Engineer: A tyrosine sits beside a tryptophan in a loop of ubiquitin-like protein 5, at the site this antibody Fv is modelled against.

The target sequence is: MIEVVCNDRLGKKVLVKCNTDDTIGDLKKLIAAQTGTHWNKIVLKKWYTIFKDHVSLGDYEIHDGMNLELYYQ

The starting design is: VH: EVQLVQSGAEVKKPGSSVKVSCKASGGSFSDAVYSWVRQAPGQGLEWMGGIIVFLDIANYAQKFQGRVTITADESTSTAYMELSSLRSEDTAVYYCAREPLEGLDSYFDSWGQGTLVTVSS VL: NFMLTQPHSVSESPGKTVTISCTRSSGSIDVYDVYWYQQRPGSAPTTVIYRDDERPSGVPDRFSGSIDSSSNSASLTISGLKTEDEADYYCQSAESVTTEPVFGGGTKLTVL

Co-folded model of the target and the binder:
Amino acid sequence: MIEVVCNDRLGKKVLVKCNTDDTIGDLKKLIAAQTGTHWNKIVLKKWYTIFKDHVSLGDYEIHDGMNLELYYQ
Amino acid sequence: EVQLVQSGAEVKKPGSSVKVSCKASGGSFSDAVYSWVRQAPGQGLEWMGGIIVFLDIANYAQKFQGRVTITADESTSTAYMELSSLRSEDTAVYYCAREPLEGLDSYFDSWGQGTLVTVSS
Amino acid sequence: NFMLTQPHSVSESPGKTVTISCTRSSGSIDVYDVYWYQQRPGSAPTTVIYRDDERPSGVPDRFSGSIDSSSNSASLTISGLKTEDEADYYCQSAESVTTEPVFGGGTKLTVL
Repeated sequence: MIEVVCNDRLGKKVLVKCNTDDTIGDLKKLIAAQTGTHWNKIVLKKWYTIFKDHVSLGDYEIHDGMNLELYYQ
Repeated sequence: EVQLVQSGAEVKKPGSSVKVSCKASGGSFSDAVYSWVRQAPGQGLEWMGGIIVFLDIANYAQKFQGRVTITADESTSTAYMELSSLRSEDTAVYYCAREPLEGLDSYFDSWGQGTLVTVSS
Repeated sequence: NFMLTQPHSVSESPGKTVTISCTRSSGSIDVYDVYWYQQRPGSAPTTVIYRDDERPSGVPDRFSGSIDSSSNSASLTISGLKTEDEADYYCQSAESVTTEPVFGGGTKLTVL
């Protein structure tokens, strides 16, 4: 169980508890549940990396407390 | 479409610093990442660092950590890269490149014309 | 640390097809997006492929990108070669730990 920090373009933080074997798509669904948006409108990035939905958090080496960039399409 | 215009060529002595500007027009300045990529004569491309403007957060390649400072001025829509402790191997063309922060269609959609920095005694 | 290895040069005749490879030395090519840049002599680079196989607006559909998981590589394919395609081509992907952009060494394409 880790907690990731998703920062939106307005400076709002979305804190999400998840597991490293969850996929990026799973994380988007957790964010959607907290924000009231649709999960498929969510884009998660870290600099020049757009995280792919089917890849696990562990495969991206996403750690507890890590900051991710949150965008809506 | 966004256009990026960089400051002019510079000739510098070893040990000095250079600050290159990159002025953006025709789009949102804040909703973008501005990267600096250099190319030594006859060589390939090398990412130096970039800045997420609306967060005011810069990130640097490990090779340049401690020598490069990247900033942005929203009031003038201008990004800056300052490289210190110049050496002859820093002779290169320095490019700025813009990536919009817009969903899945994010890529370097604009490049500046390049700024030649020559470091010589 | 990882490297993106490209052939130093490739050549082919007008109207033909060329493929430029980009092999990732460590980590999986599938995990991070691959970008391709064209740089004509004396000019700034331009993006010709993003997110593995997408084309920016204005890039002809004779440019295509692909991923081969079994060889841990990406490819840029240019069909119907034109003399204006003569340029240097760079692939780019991300470092797994730092997420910083890393460019391949570049490939000089000569159109004979």

Analyst: That tyrosine is target Y48, with numbering sequential along each chain, the antibody's included. All structures and binding outcomes here are computed, with no experiment behind them.

Engineer: Does light-chain A94N make this a better binder?

Analyst: Yes, it is predicted to, and it becomes the running best. The CDR-L3 alanine only grazes target T49. Asparagine rests against target Y48 and hydrogen-bonds to its backbone and to T49, so a longer, polar side chain seems to suit this loop. Heavy-chain E102 also gains a salt bridge to target R9.

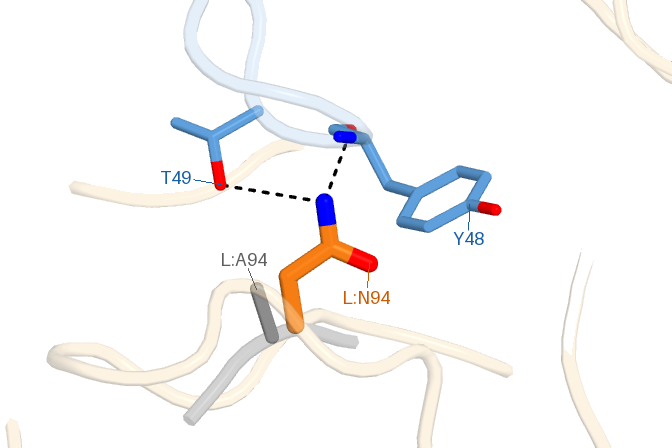
Light-chain A94N is shown near target Y48 and T49, with the old side chain gray, the new one orange and target residues blue. Dashes in these pictures mark polar contacts in a single prediction; a bond that most other predictions lack is treated as absent in the text.

Engineer: Should I prioritize heavy-chain L101D with G103D?

Analyst: No, deprioritize them; predicted binding falls sharply. In CDR-H3, L101 lies against target Y71 and hydrogen-bonds through its backbone to target K45, while G103 skims the surface near target V43. The mutant cannot be placed reliably, so the cost of burying charge here is only a possible cause.

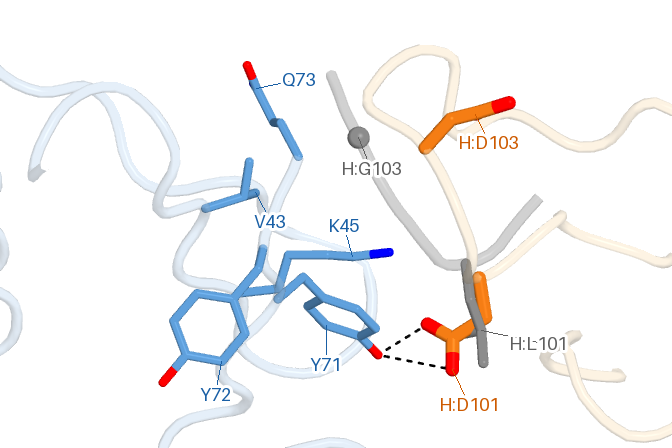
Heavy-chain L101D and G103D are shown with target V43, K45, Y71, Y72 and Q73.

Engineer: Estimate whether heavy-chain L101T with G103P improves, impairs or maintains binding.

Analyst: It likely maintains it, so the running best stays. Threonine keeps the contact with target Y71 but loses the backbone bond to K45, and proline makes no lasting contact. Heavy-chain S35 gains a hydrogen bond to target Y48, perhaps offsetting the loss.

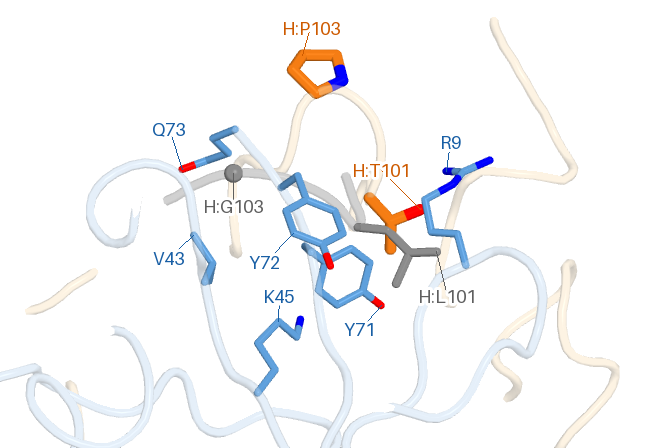
Heavy-chain L101T and G103P appear among target residues including V43, K45 and Y71.

Engineer: What's the verdict on heavy-chain I57T with light-chain Y32D?

Analyst: Favourable: modelled binding improves, and both carry forward. Yet threonine in CDR-H2 loosens the contact with target W47, and aspartate in CDR-L1 gives up tyrosine's packing against target T49 and Y60. Elsewhere, heavy-chain V33 meets target W47 and heavy-chain S35 hydrogen-bonds to target Y48. That resettling may explain the gain, but neither mutation can be credited alone.

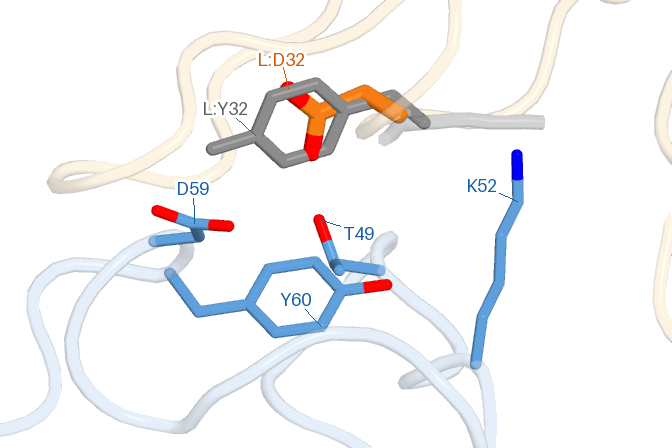
Light-chain Y32D is shown with target T49, K52, D59 and Y60.

Engineer: Do heavy-chain G50A and G103Y make a better binder?

Analyst: No, a far worse one is predicted. G50 in CDR-H2 lies close to target W47 and Y48, and the backbone of heavy-chain G103 bonds to target K45. Either glycine may lack room for its replacement, though the mutant yields no dependable structure to check.

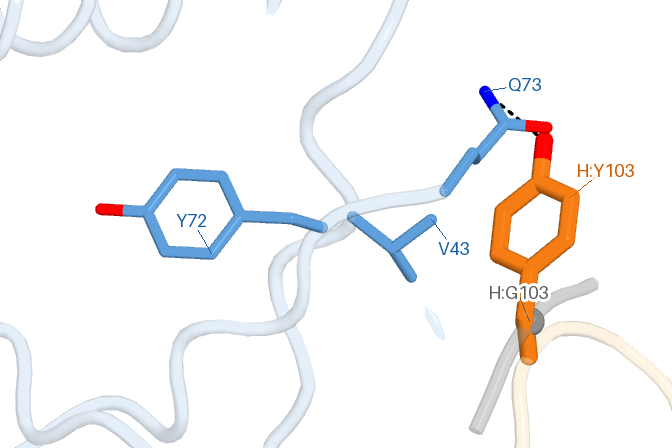
Heavy-chain G103Y is shown with target V43, Y72 and Q73.

Engineer: Should I prioritize heavy-chain L104I with light-chain N94T?

Analyst: No, deprioritize the pair; binding is expected to fall. Leucine sits against target V43 and Q73, which isoleucine only brushes. Threonine still touches target Y48 but lacks asparagine's bond to its backbone. The salt bridge from heavy-chain E102 to target R9 also goes, and any of these losses could matter.

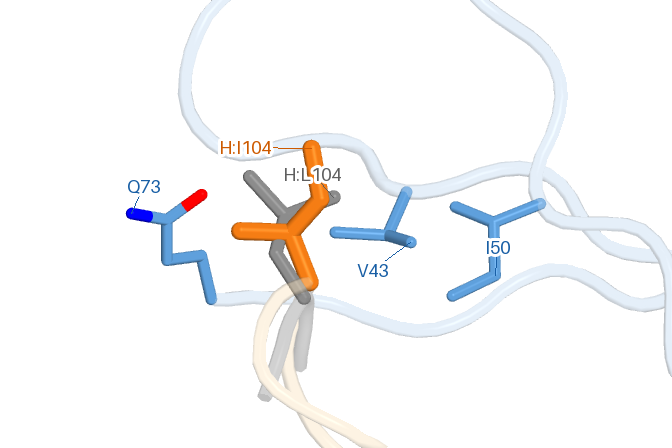
Heavy-chain L104I appears beside target V43, I50 and Q73.

Engineer: Would you expect heavy-chain E99R to improve, impair or maintain binding?

Analyst: It likely improves it, and it joins the running best. This CDR-H3 glutamate pairs with target K45 in the starting design, but by now merely grazes target Y48. Arginine lies against Y48 and hydrogen-bonds to its backbone. Its reach and hydrogen-bond donors plausibly outweigh a lost bond between heavy-chain S106 and target K45.

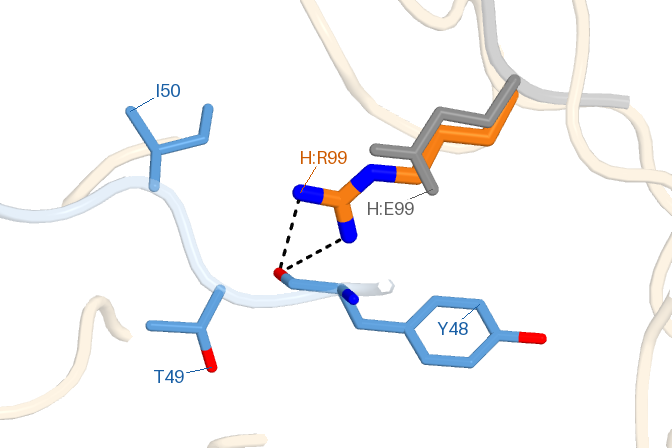
Heavy-chain E99R is shown with target Y48, T49 and I50.

Engineer: What's the verdict on light-chain E100G?

Analyst: Unfavourable, with weaker predicted binding. The glutamate has no stable target contact, and glycine hardly reaches target Y48. Nearby, light-chain V97 trades target E61 for K46 and F51, while light-chain T99 leaves target K46. Glycine may reshape CDR-L3, but these exchanges don't clearly explain the drop.

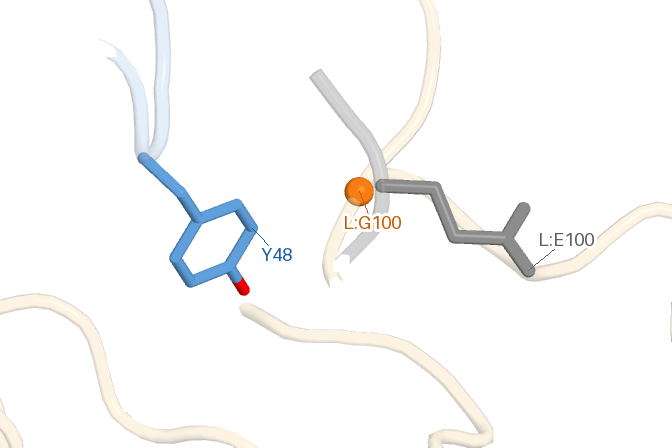
Light-chain E100G appears beside target Y48.

Engineer: Does heavy-chain I52L make this a better binder?

Analyst: No, a worse one, as modelled. Both side chains meet target W47 from CDR-H2, and light-chain T99 even gains a bond to the backbone of target K46. The contacts leave the result unexplained; isoleucine's branching may simply fit the indole better.

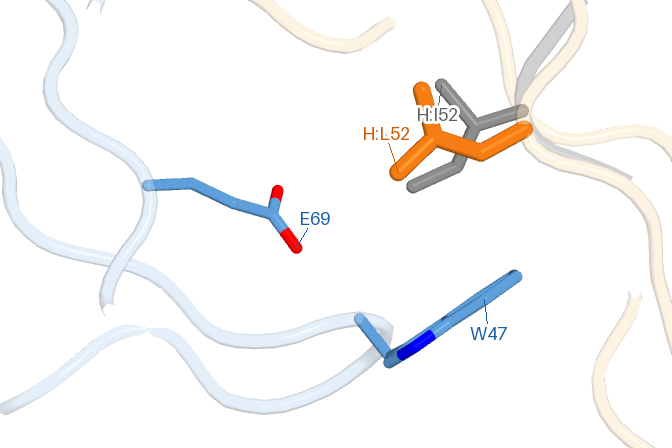
Heavy-chain I52L is shown with target W47 and E69.

Engineer: Should I prioritize heavy-chain S30D with V33I when choosing what to make?

Analyst: Yes, prioritize them; predicted binding rises, and both CDR-H1 mutations carry forward. Serine has no steady partner, whereas aspartate forms a salt bridge with target R9. Isoleucine keeps valine's contacts with target W47 and Y48 and offers more hydrophobic surface. Either or both could be responsible.

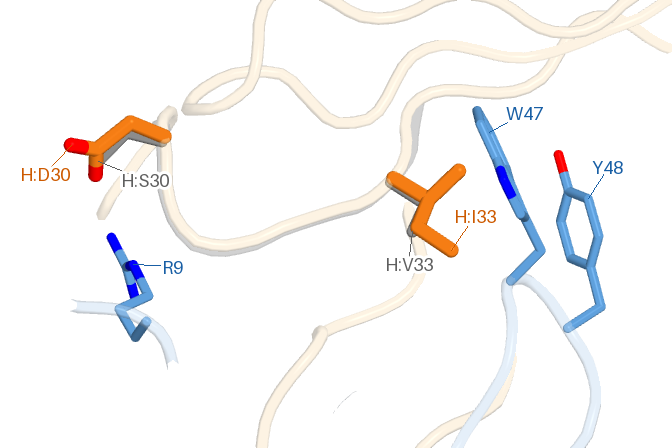
Heavy-chain S30D and V33I are shown with target R9, W47 and Y48.

Engineer: Estimate the effect of heavy-chain L104I with light-chain N94P.

Analyst: It likely maintains binding, and neither is kept. Here leucine touches target V43, while isoleucine reaches Q73 too. Proline cannot donate asparagine's hydrogen bonds, but it nestles against target Y48 and T49, so packing may compensate.

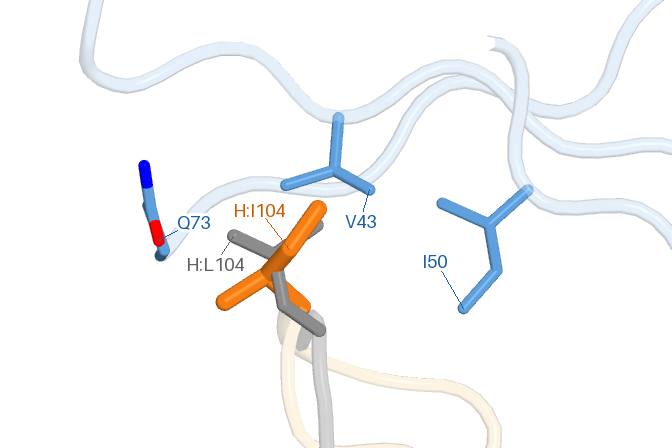
Heavy-chain L104I is shown with target V43, I50 and Q73.

Engineer: What's the verdict on light-chain D32Y with E100G?

Analyst: Favourable: computed binding improves, making this the running best. The restored tyrosine covers target T49 and Y60, which aspartate only skims. Glycine again just grazes target Y48, while light-chain V97 settles against target K46, F51 and Y60. Since E100G alone fares worse in an earlier background, tyrosine is the likelier contributor.

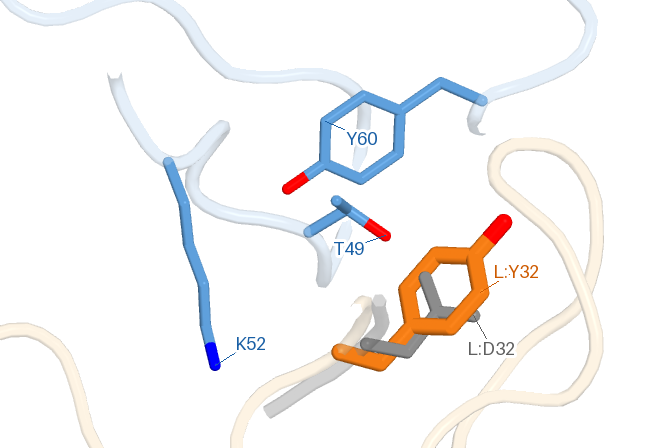
Light-chain D32Y appears with target T49, K52 and Y60.

Engineer: Does light-chain Y32D on its own make a better binder?

Analyst: No, it is predicted to be worse. Aspartate hydrogen-bonds to target T49 but surrenders the ring's packing on T49 and Y60. Light-chain N94 loses its bond to target T49, and light-chain V31 leaves target V55. This isolates tyrosine's advantage here, even though aspartate belongs to a favourable pair earlier.

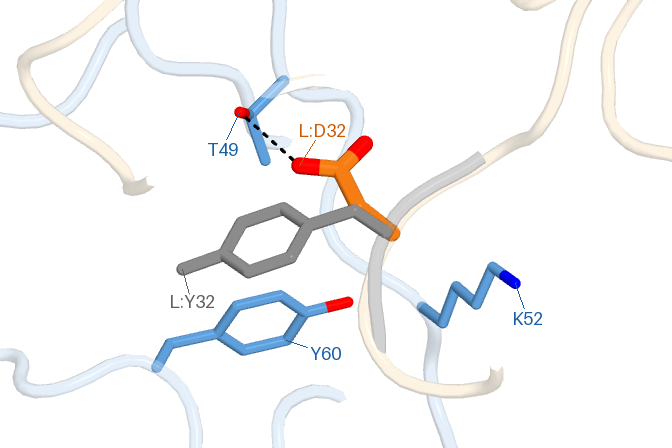
Light-chain Y32D is shown with target T49, K52 and Y60.

Engineer: Should I prioritize heavy-chain D30L with light-chain Y32A?

Analyst: No, deprioritize this mutant; modelled binding falls. Leucine has no charge to hold the salt bridge with target R9, and alanine is too short to cover target T49 and Y60. Both losses are plausible causes, and their shares can't be separated.

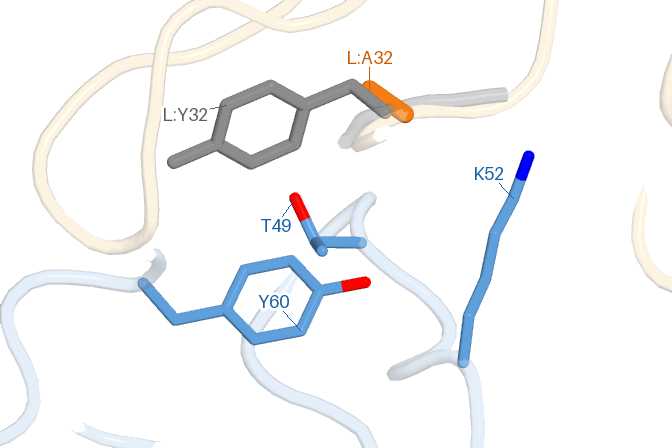
Light-chain Y32A appears beside target T49, K52 and Y60.

Engineer: Estimate whether heavy-chain G50I with light-chain R51S improves, impairs or maintains binding.

Analyst: It likely impairs it severely. Isoleucine presses against target W47 and Y48, which glycine scarcely touches, but heavy-chain I33 loses both rings, suggesting crowding. In CDR-L2, serine drops arginine's faint contact with target I50 and may also contribute.

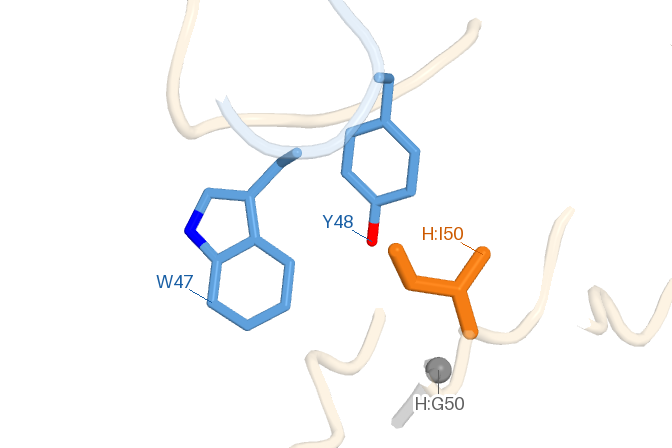
Heavy-chain G50I is shown with target W47 and Y48.

Engineer: What's the verdict on heavy-chain A58Q with light-chain Y32L?

Analyst: Neutral. Predicted binding is about the same, and the running best stands. Glutamine, like alanine, only brushes target W47. Leucine keeps target Y60 but lets go of T49. Light-chain N94 loses its hydrogen bonds, while light-chain V31 gains contacts with target K52 and D59. A hydrophobic side chain may do much of tyrosine's job.

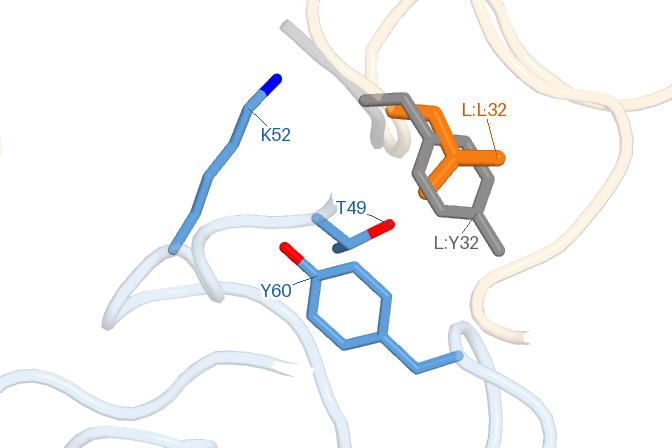
Light-chain Y32L is shown with target T49, K52 and Y60.

Engineer: Does light-chain V97T make this a better binder?

Analyst: No, it's essentially no different in the prediction, so valine stays. From CDR-L3, valine contacts target K46, F51, Y60 and M66. The similarly shaped threonine keeps K46 and F51, bonds through its backbone to target T49, and hydrogen-bonds to the backbone of Y60. Polar contacts seem to balance the lost packing.

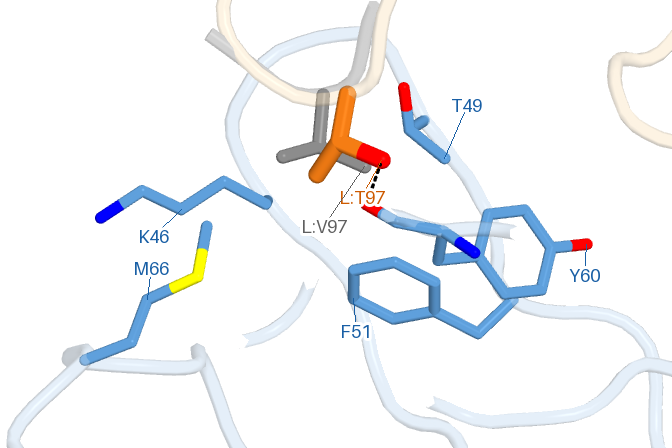
Light-chain V97T appears with target K46, T49, F51, Y60 and M66.

Engineer: Which design ranks highest overall?

Analyst: The one carrying heavy-chain S30D, V33I, I57T and E99R with light-chain A94N and E100G, and the starting tyrosine at light-chain 32. Its interface is confidently modelled, and its predicted binding is far better than the start's.

Its sequence is: VH: EVQLVQSGAEVKKPGSSVKVSCKASGGSFDDAIYSWVRQAPGQGLEWMGGIIVFLDTANYAQKFQGRVTITADESTSTAYMELSSLRSEDTAVYYCARRPLEGLDSYFDSWGQGTLVTVSS VL: NFMLTQPHSVSESPGKTVTISCTRSSGSIDVYDVYWYQQRPGSAPTTVIYRDDERPSGVPDRFSGSIDSSSNSASLTISGLKTEDEADYYCQSNESVTTGPVFGGGTKLTVL

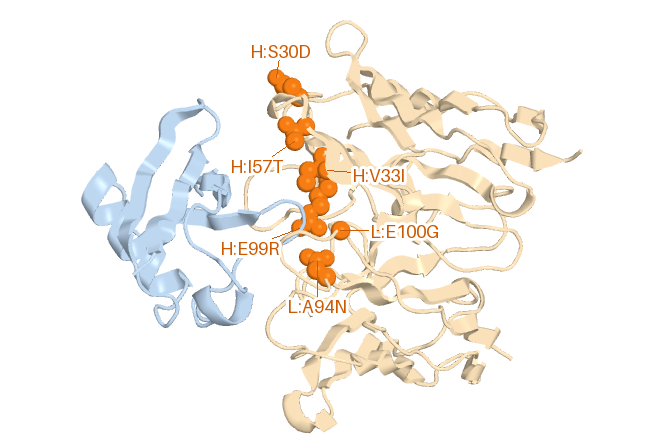
The whole complex shows the target in pale blue and the binder in pale orange, with side chains that differ from the start as orange spheres.

Engineer: So what does this target want from a binder?

Analyst: The predictions favour enclosing target W47 and Y48. Heavy-chain I33 and I52 supply branched hydrophobic surface, heavy-chain S35 and W47 hydrogen-bond to target Y48, and heavy-chain R99 and light-chain N94 offer donors to its backbone. Proline appears tolerable at light-chain 94, while threonine belongs to a weaker-ranked pair.

Around that loop, they favour acids facing the target's basic residues: heavy-chain D30 and E102 at target R9, and light-chain D33 and D52 at target K52. They also favour hydrophobic cover, with heavy-chain L101 on target Y71, heavy-chain L104 on target V43, tyrosine or perhaps leucine at light-chain 32 on target Y60, and valine or threonine at light-chain 97 on target F51.

They disfavour leucine at heavy-chain 52 and, in the final background, aspartate at light-chain 32. The largest predicted losses all come from paired mutations, so the blame is uncertain, but they argue for keeping glycine at heavy-chain 50, avoiding acids at heavy-chain 101 and 103 together, and keeping bulky rings out of heavy-chain 103.